Substitutions in a minibinder against a DUF6565 domain-containing protein

The target was a DUF6565 domain-containing protein from Haliscomenobacter.

Target sequence: MRILLLCFCAFFLLHCSERQRMENRKDAYIRSFNKFIERVEKNAPGFTKADWETADEELDQWTGIKRHDIQEALTNEDEAFVNELESRFETAYAQYLKQRILNGIKETVKDAKKEIREGVEDLIEK

Starting binder sequence: DLVELLEKKGGGDEETARRILEVLEEYSKRNPDGRSARPAMQALREYIDFLRDQEERRARRRRR

Folding the sequences together gives this model.
Amino acid sequence: MRILLLCFCAFFLLHCSERQRMENRKDAYIRSFNKFIERVEKNAPGFTKADWETADEELDQWTGIKRHDIQEALTNEDEAFVNELESRFETAYAQYLKQRILNGIKETVKDAKKEIREGVEDLIEK
Amino acid sequence: DLVELLEKKGGGDEETARRILEVLEEYSKRNPDGRSARPAMQALREYIDFLRDQEERRARRRRR
Repeated sequence: MRILLLCFCAFFLLHCSERQRMENRKDAYIRSFNKFIERVEKNAPGFTKADWETADEELDQWTGIKRHDIQEALTNEDEAFVNELESRFETAYAQYLKQRILNGIKETVKDAKKEIREGVEDLIEK
Repeated sequence: DLVELLEKKGGGDEETARRILEVLEEYSKRNPDGRSARPAMQALREYIDFLRDQEERRARRRRR
């Protein structure tokens, strides 16, 4: 009777320790993902296309296998925060693509006649 | 100036991006050296793909 109780208590203590380790890994995941996003936002103005490709591959790790590893520990509040981190990445990348579009349009206007520039400007201003 | 207008008017709108692409494609057809519009058209196609993928990811995140 006492030996079975001690084994039962030891089993519960091991489970509590594992839950705490999982919580610690989830907290580290969120902090590190947040640092990655902050780094992307800070350095984005100087990113080349290759830098964006590398950053996108890293994002895939954060939203894929790294998230899966701690998924069961995420609260609803945690999931909202993590989803917002992904949205911040998307915003930074969208800004890069928009800048490429506008630079391309400027080069086209430099070579093009007045007609195409006016057509594009009219469409944007609608 | 055009950067601000594109962002303000509807830079996140796929319809607006496709209409701009149509203008550039028409220019390219009328200009034998339409290669001058190619970088803009490529960037627009990538942006349209991005907007579509973004909407799909947002739909998955809503869970309902």

The structures and binding effects described here, however reasonable they look, were computed and not measured.

(1) The first candidate carried Y47->I in helix 3 of the binder, where the tyrosine had rested against target L97, K98 and I101. The result was a large predicted loss, and the starting design remained the running best. The candidate could not be placed on the target reliably, so no contacts could be assigned to the isoleucine. A shorter, β-branched side chain probably could not cover the nonpolar surface spanned by the aromatic ring.

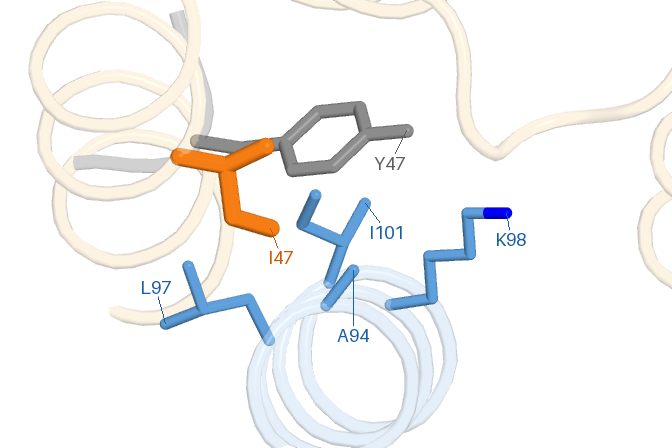
Y47->I laid onto the earlier design's pose, with the old side chain in gray, the new one in orange and target A94, L97, K98 and I101 in blue. The close-ups each come from a single predicted structure, whose polar contacts are dashed; the discussion ignores those that don't recur across predictions.

(2) R63->E reversed a charge at the end of binder helix 3, where the arginine had no persistent contact with the target. Computed binding stayed about level, and the substitution was not kept. The glutamate found no lasting partner either, which suggested that the charge at this position mattered little.

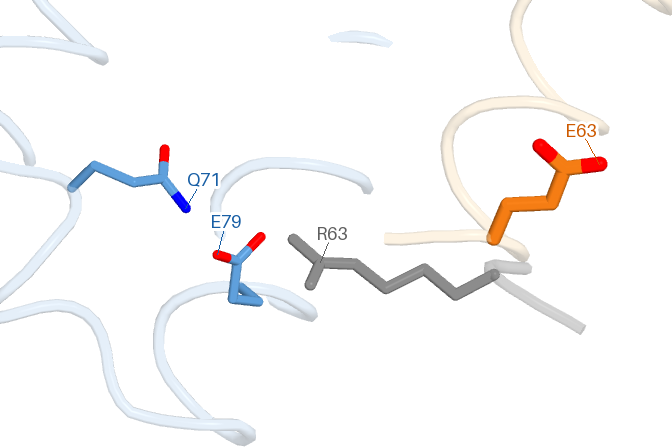
Binder substitution R63->E, shown with target Q71 and E79.

(3) Binder S36, in helix 3, hydrogen-bonded through its backbone to target T108 and lay against target D111. The calculation neither favored nor disfavored S36->A, and serine stayed. Alanine preserved both interactions, so the hydroxyl appeared dispensable. In helix 2, binder R19, V23 and Y27 lost their packing against target L123, V120 and I116, respectively, at no evident cost.

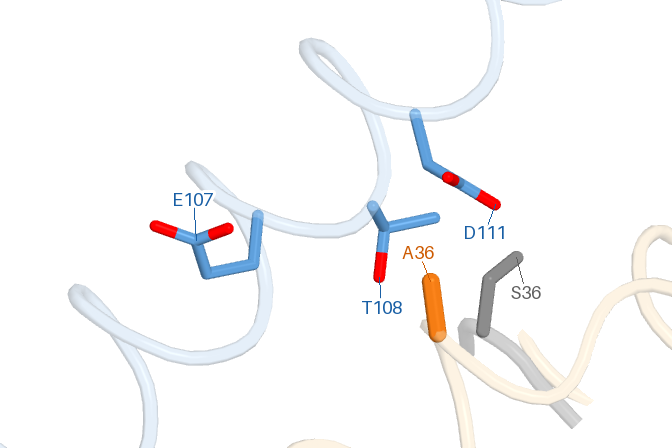
Close-up of S36->A beside target E107, T108 and D111.

(4) K9->E replaced a lysine in binder helix 1 that only grazed target I124. This candidate was predicted to bind about as well as the running best and was set aside. The glutamate made no sustained contact, and binder V23 no longer met target V120. The lysine's marginal contact had probably contributed little.

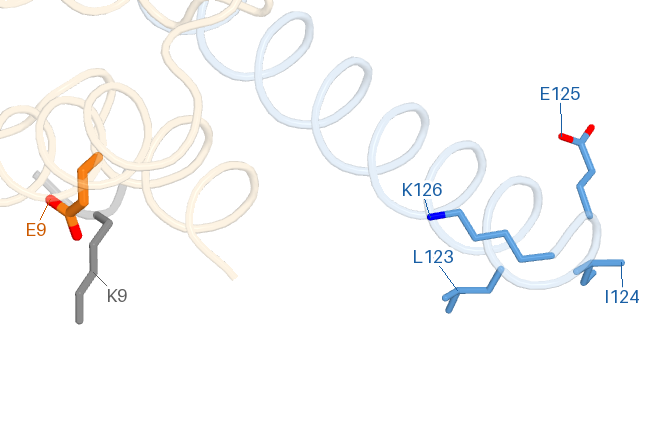
K9->E and the target stretch L123, I124, E125 and K126.

(5) D53->R exchanged an acidic residue for a basic one in binder helix 3, where the aspartate had no stable partner on the target. Computed binding went up, and the candidate became the running best. The new arginine formed a salt bridge with target D56. One turn along the helix, binder R57 gave up its salt bridge with target E90, paired with target D56 and packed against target L59, while binder E46 came into contact with target K49. A long, positive side chain plausibly suited this acidic patch better than a short, negative one, although the rearranged neighbors may also have contributed.

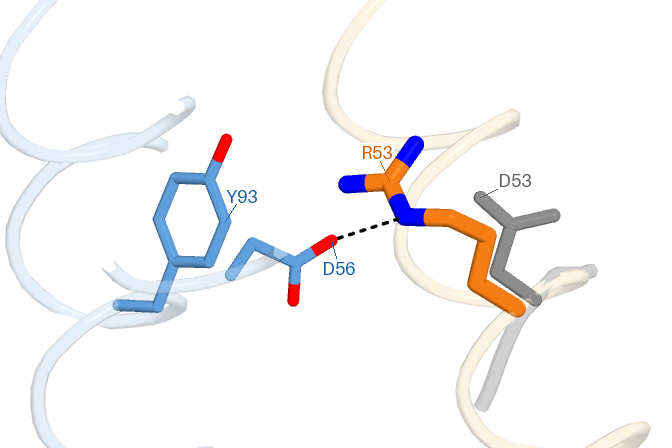
D53->R with target D56 and Y93, the old binder laid onto the new pose.

(6) On the design now carrying R53, S36->T added a methyl group to the helix 3 serine that contacted target T108 and D111. There was no appreciable predicted gain or loss, and the running best stood. Threonine kept the backbone hydrogen bond to T108 and the packing against D111, and binder L6 picked up a contact with target L102. Serine, alanine and threonine may have been interchangeable because the hydrogen bond came from the main chain.

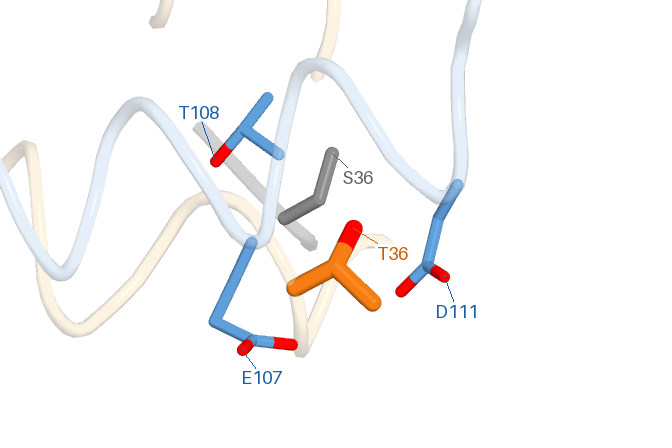
Binder substitution S36->T next to target E107, T108 and D111.

(7) Q54->R altered a glutamine in binder helix 3 that both hydrogen-bonded to and leaned on target E90. The calculation was indifferent to the substitution, which was dropped. Arginine still touched E90 but formed neither a hydrogen bond nor a salt bridge with it, and binder E46 lost its packing against target K49. Simply placing a positive charge near an acidic residue was apparently not enough.

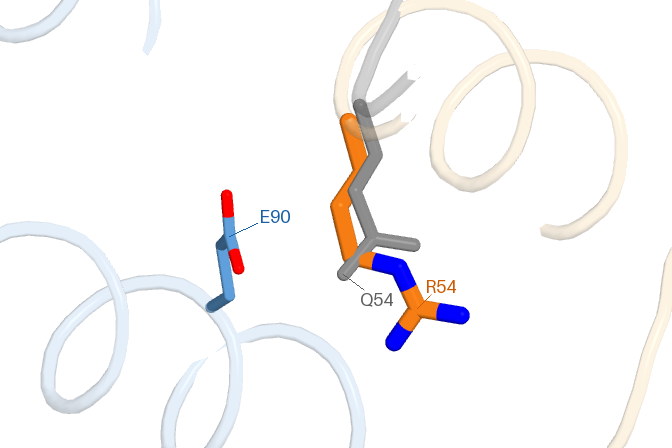
Close-up of Q54->R with target E90.

(8) R63->G removed the side chain of the arginine at the end of binder helix 3, which had no regular contact with the target. Predicted binding was essentially unchanged, so arginine was retained. Glycine likewise stayed out of the interface, while far away binder L6 gained a contact with target L102. Glycine tends to loosen helices, but so near the chain's end any fraying was probably harmless.

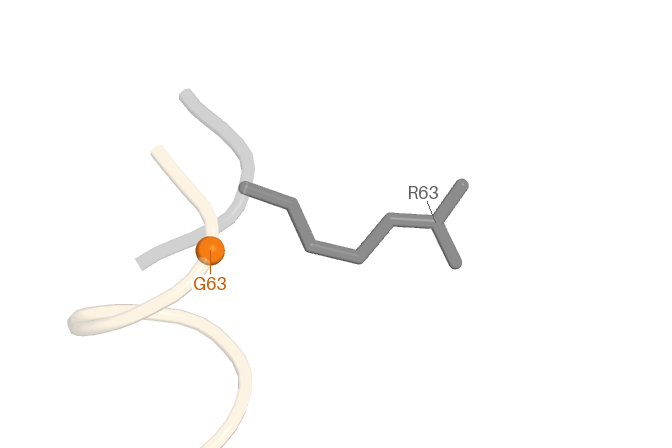
The site of R63->G, with no target residue near enough to be drawn.

(9) G11->P fell in the loop between binder helices 1 and 2, at a glycine that did not consistently touch the target. The candidate was predicted to bind better and took over as the running best, carrying P11 along with R53. Proline settled against target K98 and I101, in the patch also used by binder Y47. In helix 1, binder L2 gained packing and a backbone hydrogen bond with target E121, and binder V3 reached target K106. The ring likely supplied nonpolar surface that glycine lacked, and a stiffer loop may have helped to seat helix 1.

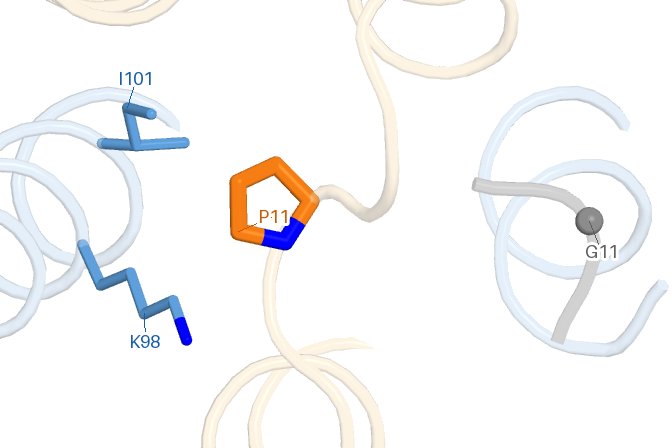
G11->P with target K98 and I101, the old binder superimposed on the new pose.

(10) The binder's C-terminal residue, R64, hydrogen-bonded to the backbone of target T63 but also sat near the like charge of target R67. With R64->S, computed binding hardly moved, and the substitution was not adopted. Serine only brushed target Q71, while binder R61 gained packing against target R67 and a hydrogen bond to target N83. The lost hydrogen bond may have been offset by reduced repulsion and these new contacts, or the terminus may simply have mattered little.

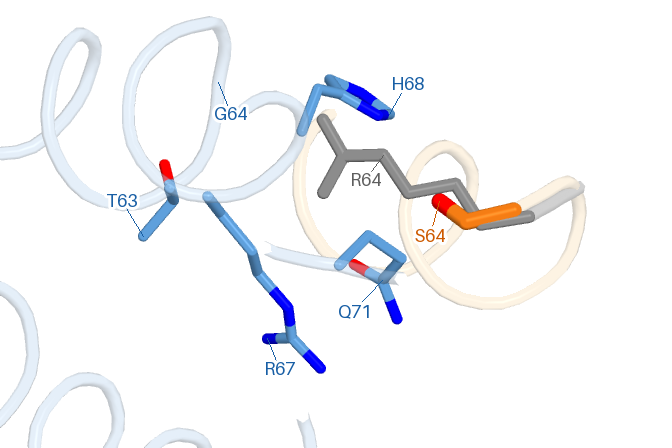
R64->S among target T63, G64, R67, H68 and Q71.

(11) R57->Y put an aromatic ring into binder helix 3. The arginine had formed salt bridges with target D56 and D60, hydrogen-bonded to the D56 backbone and lain against target L59 and E86. The candidate was strongly disfavored by the calculation and was discarded. Tyrosine engaged only E86, through packing and a hydrogen bond. Binder V3 also parted from target L102, and binder E46 lost its packing against target K49. The likeliest cause was that a neutral ring could not replace the charge pairing with the target's aspartates.

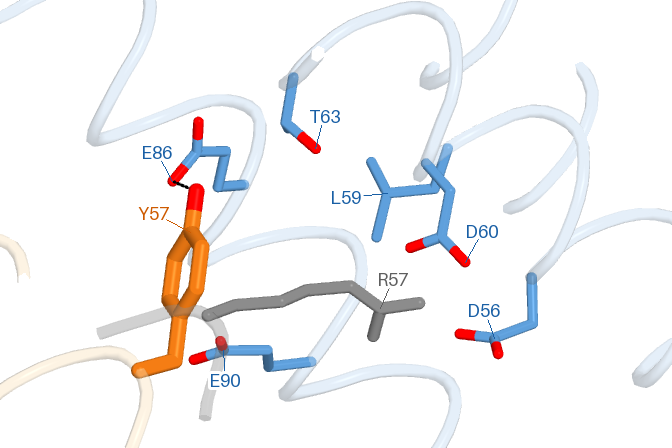
Close-up of R57->Y with target D56, L59, D60, T63, E86 and E90.

(12) Q42->E introduced a negative charge in binder helix 3, where the glutamine made glancing contact with target K49 and R100. The predicted effect was neutral, leaving the running best in place. Glutamate merely skimmed R100, and binder K9 lost its contact with target I124. Position 42 seemed too peripheral to make use of the nearby positive charges.

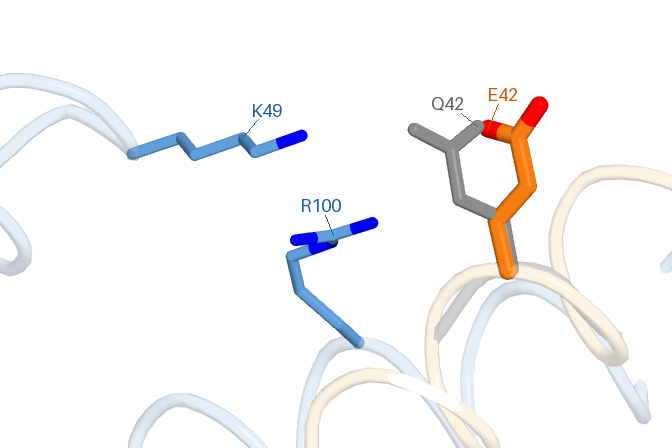
Binder substitution Q42->E near target K49 and R100.

(13) L5->A shortened a leucine in binder helix 1 that lay against target E121, I124 and E125. Computed binding remained much the same, and leucine was kept. Alanine scarcely reached those residues, and binder L2 lost its backbone hydrogen bond to E121. Elsewhere, binder R35 formed a salt bridge with target D111, and binder R64 packed against target R67. Either these additions compensated, or the leucine had contributed little on this partly charged surface.

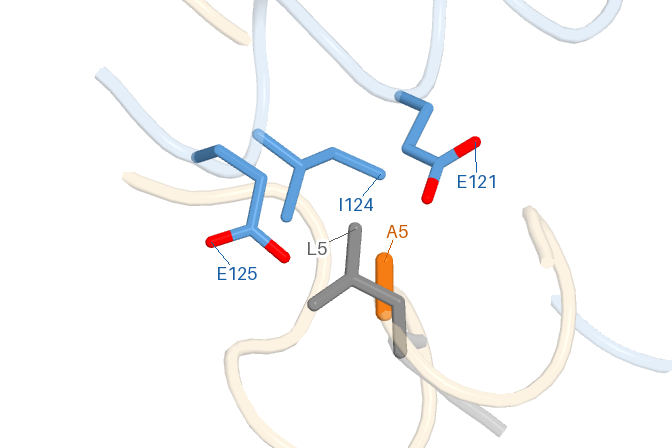
L5->A alongside target E121, I124 and E125.

(14) L44->P was made within binder helix 3, at a leucine in contact with target I101. Computed binding went down sharply, and the candidate was not carried forward. Proline still touched I101, but binder L2 lost its packing against target I105 and E121 and its backbone hydrogen bond to the latter. A salt bridge appeared between binder E7 and target K106. The local contact did not explain the loss. Proline lacks the amide hydrogen needed within a helix, so it probably distorted helix 3 and indirectly shifted helix 1.

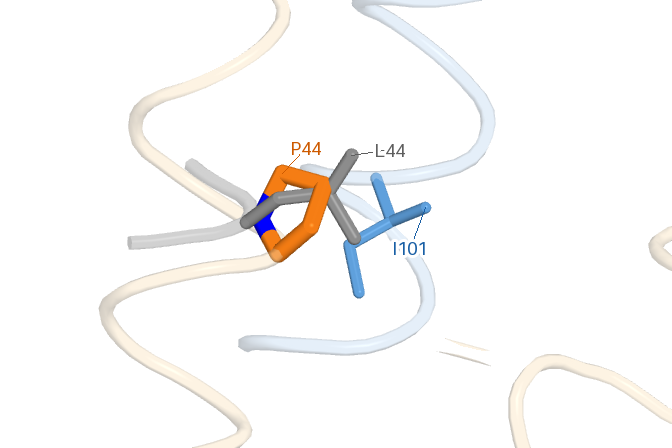
Close-up of L44->P with target I101.

(15) E15->D trimmed an acidic side chain in binder helix 2 that had no enduring contact with the target. The calculation showed no real preference, and glutamate stayed. Aspartate also remained clear of the interface, and the only new contact was a distant one, between binder R64 and target Q71. A conservative substitution outside the binding surface presumably had little to disturb.

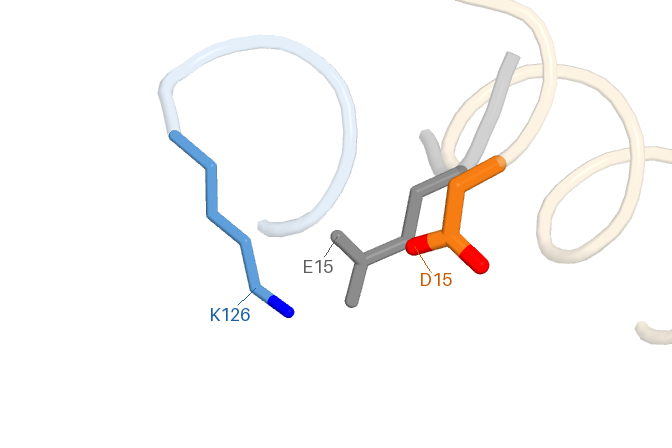
Binder substitution E15->D, shown with target K126.

(16) Q54->L placed a nonpolar side chain in binder helix 3, where the glutamine packed against and hydrogen-bonded to target E90. The candidate was predicted to bind neither better nor worse, and the running best was retained. Leucine kept the packing without the hydrogen bond. Binder L2 gained a contact with target R117, and binder R60 lost its salt bridge with target D60. Together with Q54->R, this suggested that the hydrogen bond at position 54 was not essential.

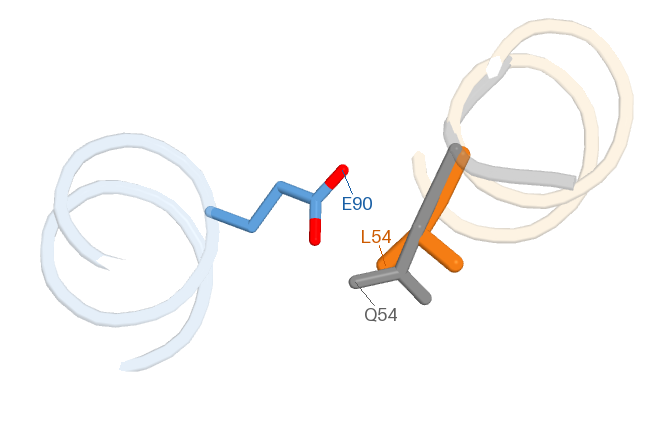
Q54->L beside target E90.

The best design overall was candidate 9, which differed from the start by G11->P/D53->R. It showed a large predicted gain over the starting design, and its interface was modelled with confidence.

Final binder sequence: DLVELLEKKGPGDEETARRILEVLEEYSKRNPDGRSARPAMQALREYIDFLRRQEERRARRRRR

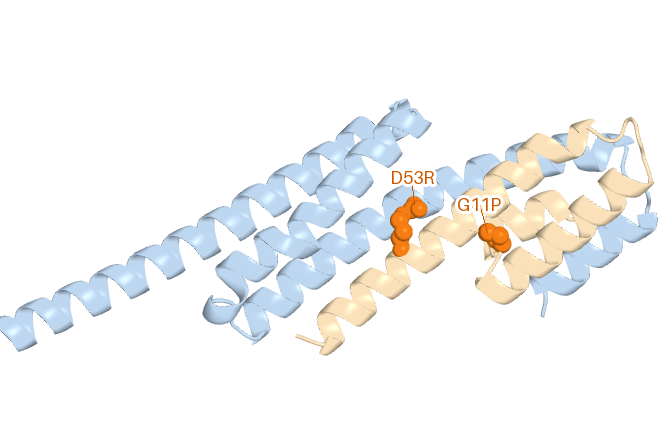
The whole final complex, with the target in pale blue, the binder in pale orange and the side chains from G11->P/D53->R as orange spheres.

Taken together, the predictions favored a binder that matched two kinds of surface on this target. One was a largely nonpolar stretch from target Y93 to I124. There they favored the aromatic binder Y47 over isoleucine against target L97, K98 and I101, and proline over glycine at binder loop position 11, facing the same patch. Binder L2, V3, L6, I20, V23, L24, Y27, A40, A43 and F50 covered much of the remaining stretch in the model, but none was substituted, so their individual importance was untested.

The other surface was acidic, formed by target D56, D60, E86 and E90, and there the predictions favored long, positive side chains within reach of the aspartates. Arginine was preferred to aspartate at binder position 53 and strongly preferred to tyrosine at position 57, with binder R58, R60 and R61 supplying further modelled salt bridges. Complementary charges that formed no salt bridge, at binder positions 42 and 54, brought no predicted gain, and the substitutions tried at binder positions 5, 9, 15, 36, 63 and 64 made little difference. The predictions thus favored keeping binder P11, Y47, R53 and R57, and avoiding a smaller branched residue at 47, a neutral ring at 57 and a proline inside helix 3 at 44.